# Reading an antibody interface on a bacterial resolvase

The surface this antibody Fv covers lies on the N-terminal domain of a bacterial resolvase. It takes in the start of the target chain, the end of a helix and several neighbouring loops, mixing hydrophobic and charged side chains.

Target sequence: MFRAGLYARVSTDDQQTMPLQIRALREYTVRRGWMIALQVKEIGSGASERQLREKLLEAARRREIDVVLVWRLDRWGRSVADLLATLQELEHLGVGFVSLTEALDL

Starting antibody: VH: QVQLQQSGGGSVKPGGSLKLSCSASGFTISNEFMSWVRQTPEKRLEWVASMSYDGYTNYPDTVKGRFTISRDTVKNIVYLQMSSLRSEDTAMYYCVRHESRSDYWGQGTTVTVSS VL: DVLLTQTPLSLPVSLGEQASISCRSSQSLNLFLPKRPIEWYLQKPGQSPKLLIYKNSFRASGVPDRFSGSGSGTDFTLKISRVEAEDLGIYYCFQSVEAPATFGGGTKLEIK

The predicted pose of the binder on its target:
């Protein structure tokens, strides 16, 4: 069964929007008929380190997920360099990447 | 030890109903992606229902509106309610737990739909 | 729906020989580069199906290294480098990338 890893991130000032982000990611996954293998929720300020995102990258390296799903690219990447490096790693691992609001699928 | 113990199969006439049960032990079904897969007499495999760990369900058009997957998380049982049964629904029905690197299949339950 | 066509339908083989099973999808399953969408199942006589290969090429828990999977686009292959008696049964390919999830028609591996 095709396995999704969900990543949701909000700022400390915007924690109330986390349930909306999670609902959108889950609804997309259900519409596609995919299983949710891992869901990661992270709360942090804009440029802060994404420590819990690493759980998804480790799951990808362990071959436990087939696709990473995010609301927006800026939830995943803290800089252009970070975004490119992590997406290149996912591509190398054969793990897809979906951003709901940019209509970007990899 | 993970086990899926199935029950509730049998013979029924076209238009009839049956409810299949899948009792899980060694894990909690509320944390798992569960599905039902059937095997026809011709040995073809068909996915017929799934339930995500948060309770969302999916069905192929061939059974949508006739089959319902449900669960009792207290008893740790997954169900398949089948209604408006047709002869083409005759199959061995398997309960399945999906994991990232493996899956677990129940022993199968035979459903026969004939006049 | 995605149709998975397996060939051959029946594969007679001698013990110790290599076996090769093909699965072809009716459409591409990697819409946005390079996803590994195919799983392989083995159903031994009198048993439930069991996951053999996931992500095109990775062996499930407890699967011997004589099993290997490959492929891309619409063409996928399962190989058994040296067939043993315990490998006999029906092999199915499977996809769940595009709803509804679908199985191939099966390939029966049997002794000559």
């Amino acid at each position: 069964m095709f396995r999704a890893g969900l990543y949701a991130r909000v700022s400390t000032d915007d924690q109330q929007t986390m349930p909306l982000q999670i609902r959108a990611l889950r609804e997309y996954t259900v519409r596609r008929g995919w299983m949710i293998a891992l869901q990661v929720k992270e709360i942090g300020s804009g440029a802060s380190e994404r420590q819990l995102r690493e759980k998804l990258l480790e799951a990808a390296r362990r071959r436990e997920i087939d696709v990473v799903l995010v609301w927006r690219l800026d939830r995943w990447g803290r800089s252009v360099a970070d975004l490119l490096a992590t997406l290149q790693e996912l591509e190398h691992l054969g793990v897809g990447f979906v951003s709901l609001t940019e209509a970007l699928d990899l | 030890q993970v086990q899926l113990q199935q029950s509730g199969g049998g013979s029924v006439k076209p238009g009839g109903s049956l409810k299949l049960s899948c009792s899980a032990s060694g894990f909690t079904i509320s944390n798992e992606f569960m599905s039902w897969v059937r095997q026809t007499p011709e040995k073809r495999l068909e996915w017929v229902a799934s339930m995500s760990y948060d309770g969302y369900t999916n069905y192929p058009d061939t059974v949508k509106g006739r089959f319902t997957i449900s669960r009792d998380t207290v008893k740790n049982i997954v169900y398949l309610q089948m209604s408006s049964l047709r002869s083409e629904d005759t199959a061995m029905y398997y309960c399945v737990r999906h994991e990232s690197r493996s899956d677990y299949w129940g022993q199968g339950t035979t459903v026969t739909v004939s006049s | 729906d995605v149709l998975l066509t397996q060939t051959p339908l029946s594969l007679p083989v001698s013990l110790g020989e290599q076996a090769s099973i093909s699965c072809r999808s009716s459409q591409s399953l990697n819409l946005f580069l390079p996803k590994r969408p195919i799983e392989w199942y083995l159903q031994k006589p009198g048993q439930s199906p069991k996951l053999l290969i996931y992500k095109n090429s990775f062996r499930a828990s407890g699967v011997p290294d004589r099993f290997s999977g490959s492929g891309s686009g619409t063409d996928f292959t399962l190989k058994i480098s040296r067939v043993e008696a315990e490998d006999l049964g029906i092999y199915y390919c499977f996809q769940s990338v595009e709803a509804p999830a679908t199985f191939g028609g099966g390939t029966k591996l049997e002794i000559k």

HC and LC mark heavy- and light-chain residues, numbered sequentially along each chain; residues with no chain label belong to the target. Each mutant is compared with the parent sequence, the best design up to that point. However plausible they look, the structures and binding effects are predictions, not measurements.

## 1. What does HC Y56I + HC H98K + LC L33N + LC F58P do?

Result: Predicted binding is far weaker, and the parent stays. In the parent, HC Y56 rests on V30, HC H98 on M1 and LC F58 on R63, while LC L33 grazes E91 and L106. The mutant cannot be placed reliably, so the damage can't be traced to one substitution.

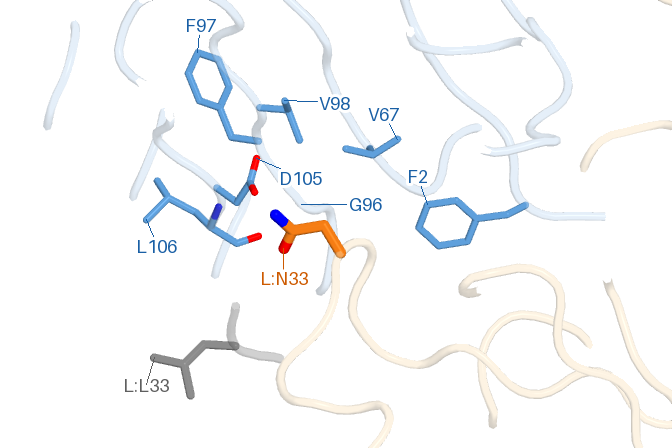
LC L33N, laid onto the parent's pose near target F2, V67 and L106, with the old side chain gray, the new one orange and target residues blue. These views use one predicted model apiece and draw its polar contacts as dashes; the text goes by what most predictions agree on, which may be fewer bonds.

## 2. How does LC P34I + LC A99H fare?

Result: This pair strengthens predicted binding and becomes the parent. In CDR-L1, LC P34 only brushed G94, whereas isoleucine reaches the aromatic F2 and W34, natural partners for a branched hydrocarbon. In CDR-L3, histidine lies against R32, which alanine hardly reached. Either could explain the gain.

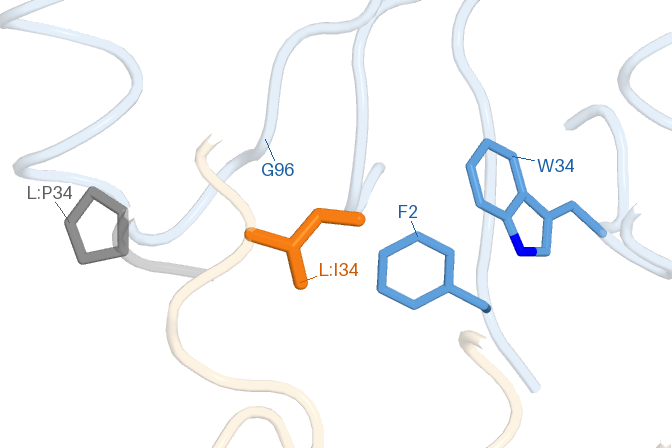
LC P34I beside target F2, W34 and G96, with the old binder laid onto the new pose.

## 3. What about HC Y56L + HC S100N + LC L31I + LC F94A?

Result: Predicted binding weakens, so the parent is kept. HC L56 holds V30 but loses R26. HC N100 retains its backbone hydrogen bond to R3 without serine's other contacts there, and LC 31 still only skims R32. LC A94 no longer reaches M1, and losing an aromatic ring against that methionine plausibly contributes.

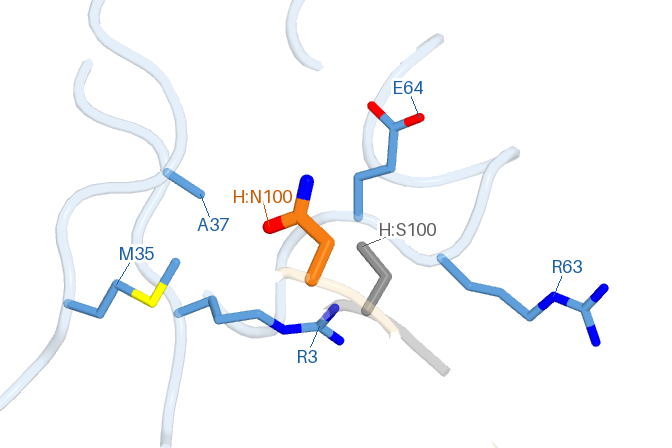
HC S100N with target R3, R63 and E64.

## 4. Does HC H98S + LC F94W change anything?

Result: Predicted binding is about the same, and neither substitution is kept. The small HC S98 lets go of M1, but LC W94 maintains contact and framework HC W47 joins in. Hydrogen bonds to the backbone of M1, V30 and G94 disappear as one to R63 forms. The residues surrounding M1 may be able to cover for one another.

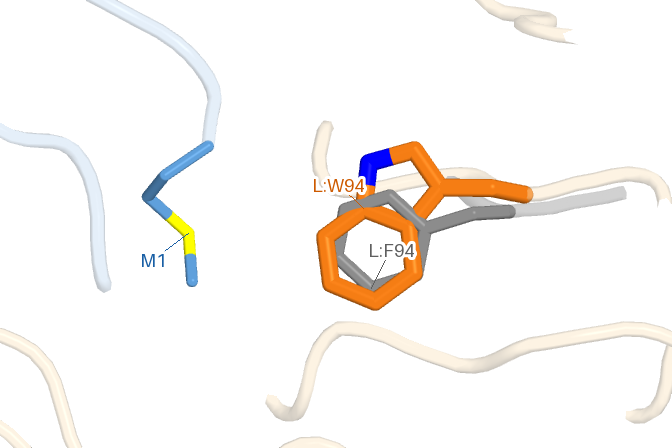
LC F94W next to target M1.

## 5. Where does HC Y53H + LC F58P + LC S96G lead?

Result: The mutant is predicted to bind more weakly and is dropped. HC H53 hydrogen-bonds to the I36 backbone, and LC K35 gains a salt bridge to E91. However, LC P58 leaves R63, and LC G96 gives up serine's contact with M1 and hydrogen bonds to F2 and W34. Those losses seem to outweigh the gains.

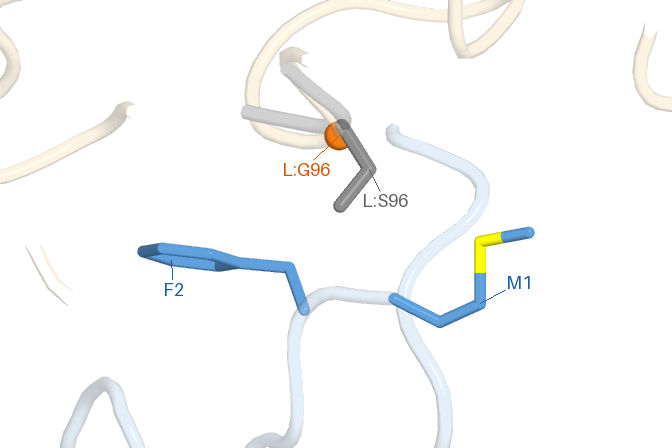
LC S96G with target M1 and F2.

## 6. What happens with HC F33I + HC Y53V + HC N58L?

Result: Stronger predicted binding makes this the new parent. In CDR-H1, HC I33 stays on M35 and trades M1 for R3. In CDR-H2, HC V53 makes lighter contact with I36 than tyrosine did, while HC L58 exchanges a hydrogen bond to V30 for packing against G33 and M35. HC S50 also meets M35. Aliphatic side chains may suit this hydrophobic loop, though their separate effects are unknown.

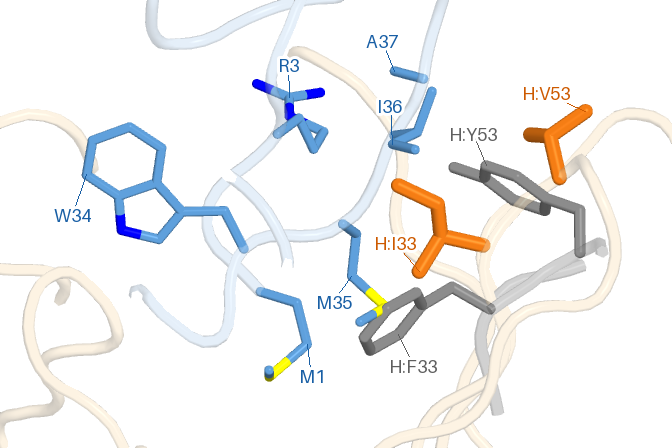
HC F33I + HC Y53V near target R3, M35 and I36.

## 7. How does HC S50L + HC L58I + LC V97T compare?

Result: Predicted binding falls sharply, leaving the parent in place. No dependable complex emerges. In the parent, HC S50 and HC L58 share M35, and LC V97 sits against F2. Crowding at the methionine and a hydroxyl beside the phenyl ring are both possible causes.

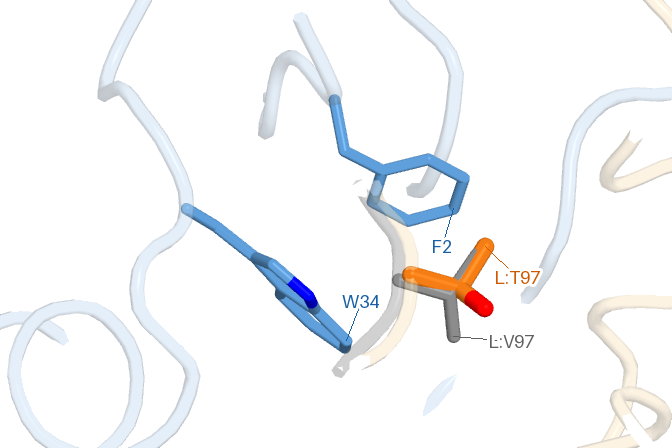
LC V97T beside target F2 and W34.

## 8. What comes of HC L58D + HC H98F + LC Y54W + LC E98D?

Result: There is no real change in predicted binding, and the parent stands. Each replacement keeps an existing partner: HC D58 touches M35, though no longer G33, HC F98 meets M1, framework LC W54 meets R63, and LC D98 preserves the salt bridge to R32. Tolerance of aspartate suggests that HC 58 need not be hydrophobic.

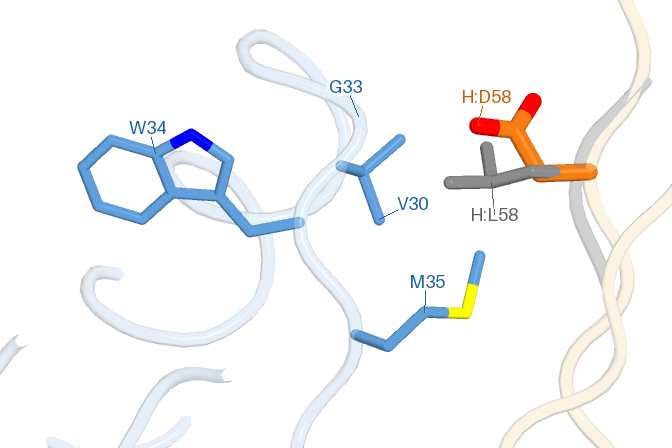
HC L58D with target V30, G33 and M35.

## 9. What is the effect of HC Y56S + HC S100G + LC R36N?

Result: Binding is predicted to be stronger, and all three carry forward. Yet each gives up contact: HC 56 with V30, HC 100 with R63 and E64, and LC 36 with G94. Meanwhile, HC L58 takes over V30, HC S52 hydrogen-bonds to the I36 backbone and LC N30 reaches L106. Smaller side chains may let their neighbours settle closer.

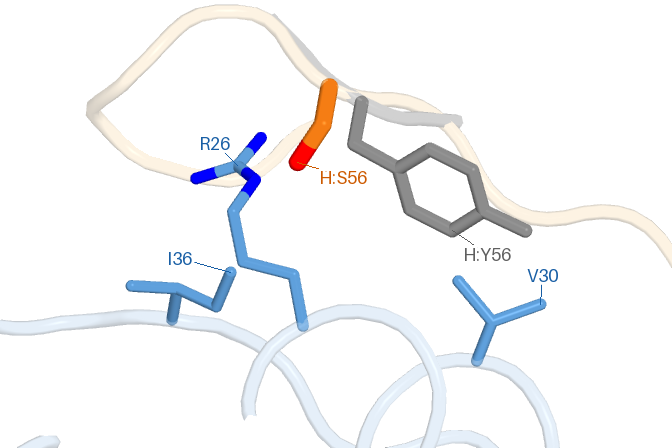
HC Y56S near target R26, V30 and I36.

## 10. What does HC S52Y + LC N30T do?

Result: This mutant is set aside with much weaker predicted binding. HC S52 lay against I36 and bonded to its backbone; tyrosine instead contacts M1, R3 and M35. HC I33 and HC S50 both lose M35, and LC T30 loses L106. The large ring probably disrupts the fit along the M35 loop, although the LC substitution may share the blame.

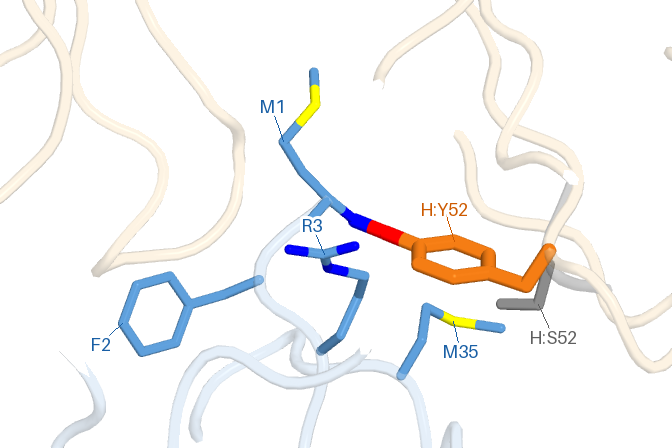
HC S52Y with target M1, R3 and M35, the old binder laid onto the new pose.

## 11. How does HC S102E + LC L31G + LC E98K fare?

Result: Predicted binding is weaker, so the parent continues. HC 102 makes no lasting target contact as either residue. LC G31 removes the leucine that lay against F2 and W34, and LC K98 reverses the charge opposite R32, ending the salt bridge. Both losses are credible explanations.

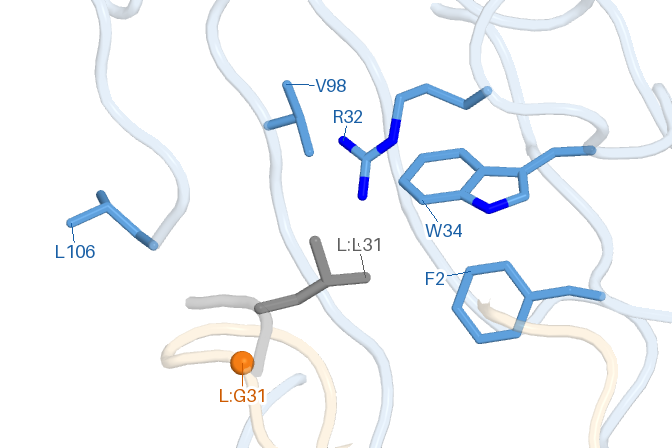
LC L31G near target F2, R32 and W34.

## 12. What about HC R101A + LC L31G + LC P37V?

Result: The prediction is for weaker binding, and nothing is adopted. HC A101 still touches R63 and removes a close pairing of positive charges, which ought to help. But LC G31 again abandons F2 and W34, and LC V37 touches F2 less than proline did. The recurring loss of LC L31 makes it a suspect.

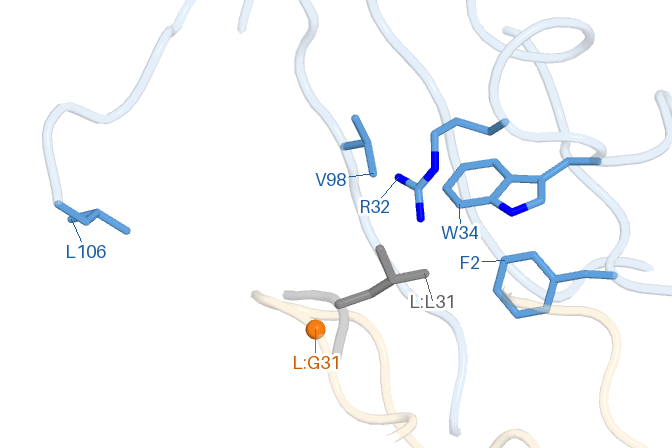
LC L31G with target F2, W34 and L106.

## 13. What happens with HC S35Y + HC S50R?

Result: Predicted binding is much weaker, and the parent is retained. HC S35 sat at the edge of M1 and HC S50 against M35; with bulky replacements, the antibody finds no trustworthy placement. Leucine at HC 50 accompanied a similar collapse, suggesting little room there, though neither substitution is tested alone.

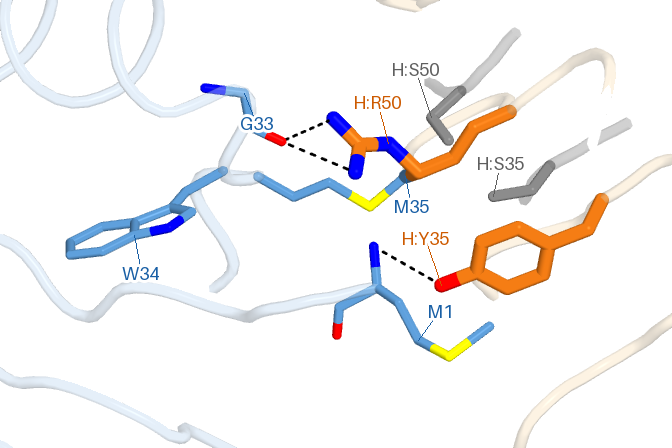
HC S35Y + HC S50R near target M1 and M35.

## 14. Where does HC E99G + LC F32G + LC P37V + LC V97F lead?

Result: With stronger predicted binding, this mutant becomes the parent. LC F97 lies against both F2 and W34, extending valine's hydrophobic contact while keeping the backbone hydrogen bond to W34. LC V37 now holds F2, so it can belong to a gain as well as a loss. LC G32 releases L104 and D105, and HC 99 remains marginal at R3. The added aromatic packing is an appealing explanation, but it is not isolated.

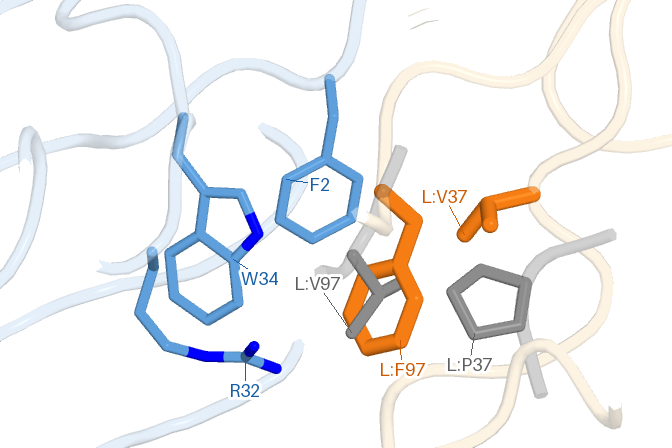
LC P37V + LC V97F beside target F2, R32 and W34.

## 15. How does HC G100E + LC F97W compare?

Result: Predicted binding weakens, and the pair is discarded. LC W97 keeps phenylalanine's contacts and adds R32. HC E100, however, puts a negative charge next to E64, where glycine merely skirted R3. HC I33 also loses I36, and HC R101 loses R63. Repulsion is a likely cost, though tryptophan's bulk could matter too.

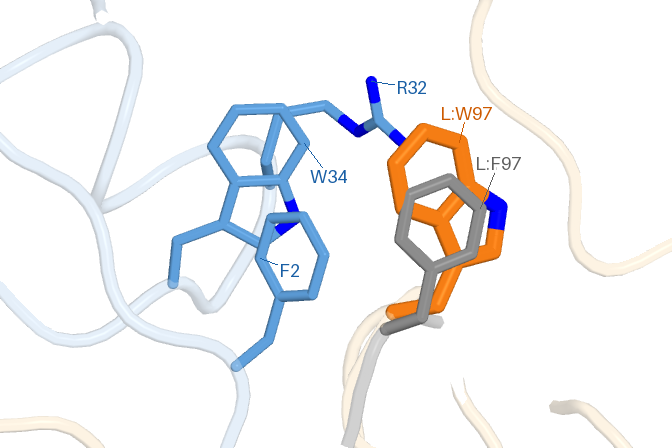
LC F97W with target F2, R32 and W34.

## 16. What comes of HC G100R + HC R101Q + LC G32D?

Result: Predicted binding is essentially unchanged, and the parent stays. HC R100 gains a salt bridge to D66 and hydrogen bonds to the M1 and R63 backbones, but sits near the positive R3. HC Q101 loses R63, and LC D32 approaches the negative D105. The gains and penalties may cancel.

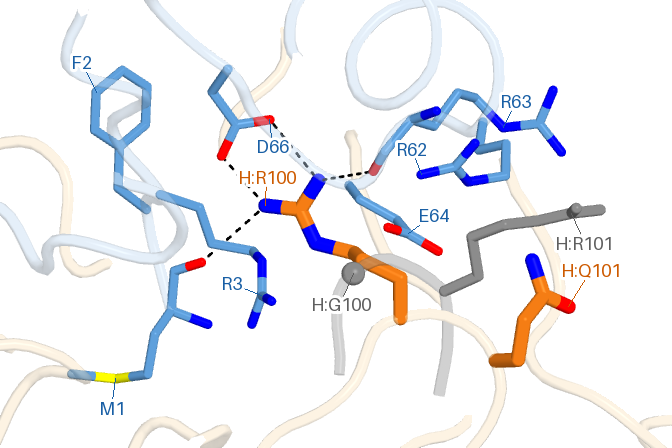
HC G100R + HC R101Q among target R3, R63 and D66.

## What does this target want from a binder?

The best design is mutant 14, predicted to bind far more strongly than the start. It accumulates HC F33I + Y53V + Y56S + N58L + E99G + S100G and LC F32G + P34I + R36N + P37V + V97F + A99H.

Final antibody: VH: QVQLQQSGGGSVKPGGSLKLSCSASGFTISNEIMSWVRQTPEKRLEWVASMSVDGSTLYPDTVKGRFTISRDTVKNIVYLQMSSLRSEDTAMYYCVRHGGRSDYWGQGTTVTVSS VL: DVLLTQTPLSLPVSLGEQASISCRSSQSLNLGLIKNVIEWYLQKPGQSPKLLIYKNSFRASGVPDRFSGSGSGTDFTLKISRVEAEDLGIYYCFQSFEHPATFGGGTKLEIK

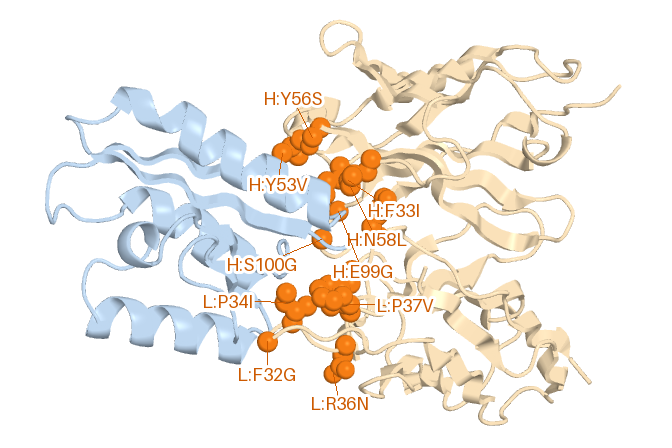
The final complex, with the target pale blue, the binder pale orange and side chains that differ from the start as orange spheres.

The predictions favor hydrophobic cover for F2 and W34, supplied by LC L31, I34, V37 and F97. At M1, they favor rings such as HC W47 and LC F94, with LC S96 hydrogen-bonding to the F2 backbone. HC 98 is more permissive, with serine and phenylalanine both appearing in neutral mutants.

From V30 to A37, the favored side chains are aliphatic at HC 33, 53 and 58, with small serines at HC 50, 52 and 56. Acids at HC 54 and LC 98 pair with R26 and R32, while the aromatic LC Y54 and LC F58 lie against R63.

The models argue against bulk at HC 50 or 52, glycine at LC 31 or 96, proline at LC 58, and like charges facing R32 or E64. Since every mutant combines substitutions, these preferences remain inferences from predicted binding.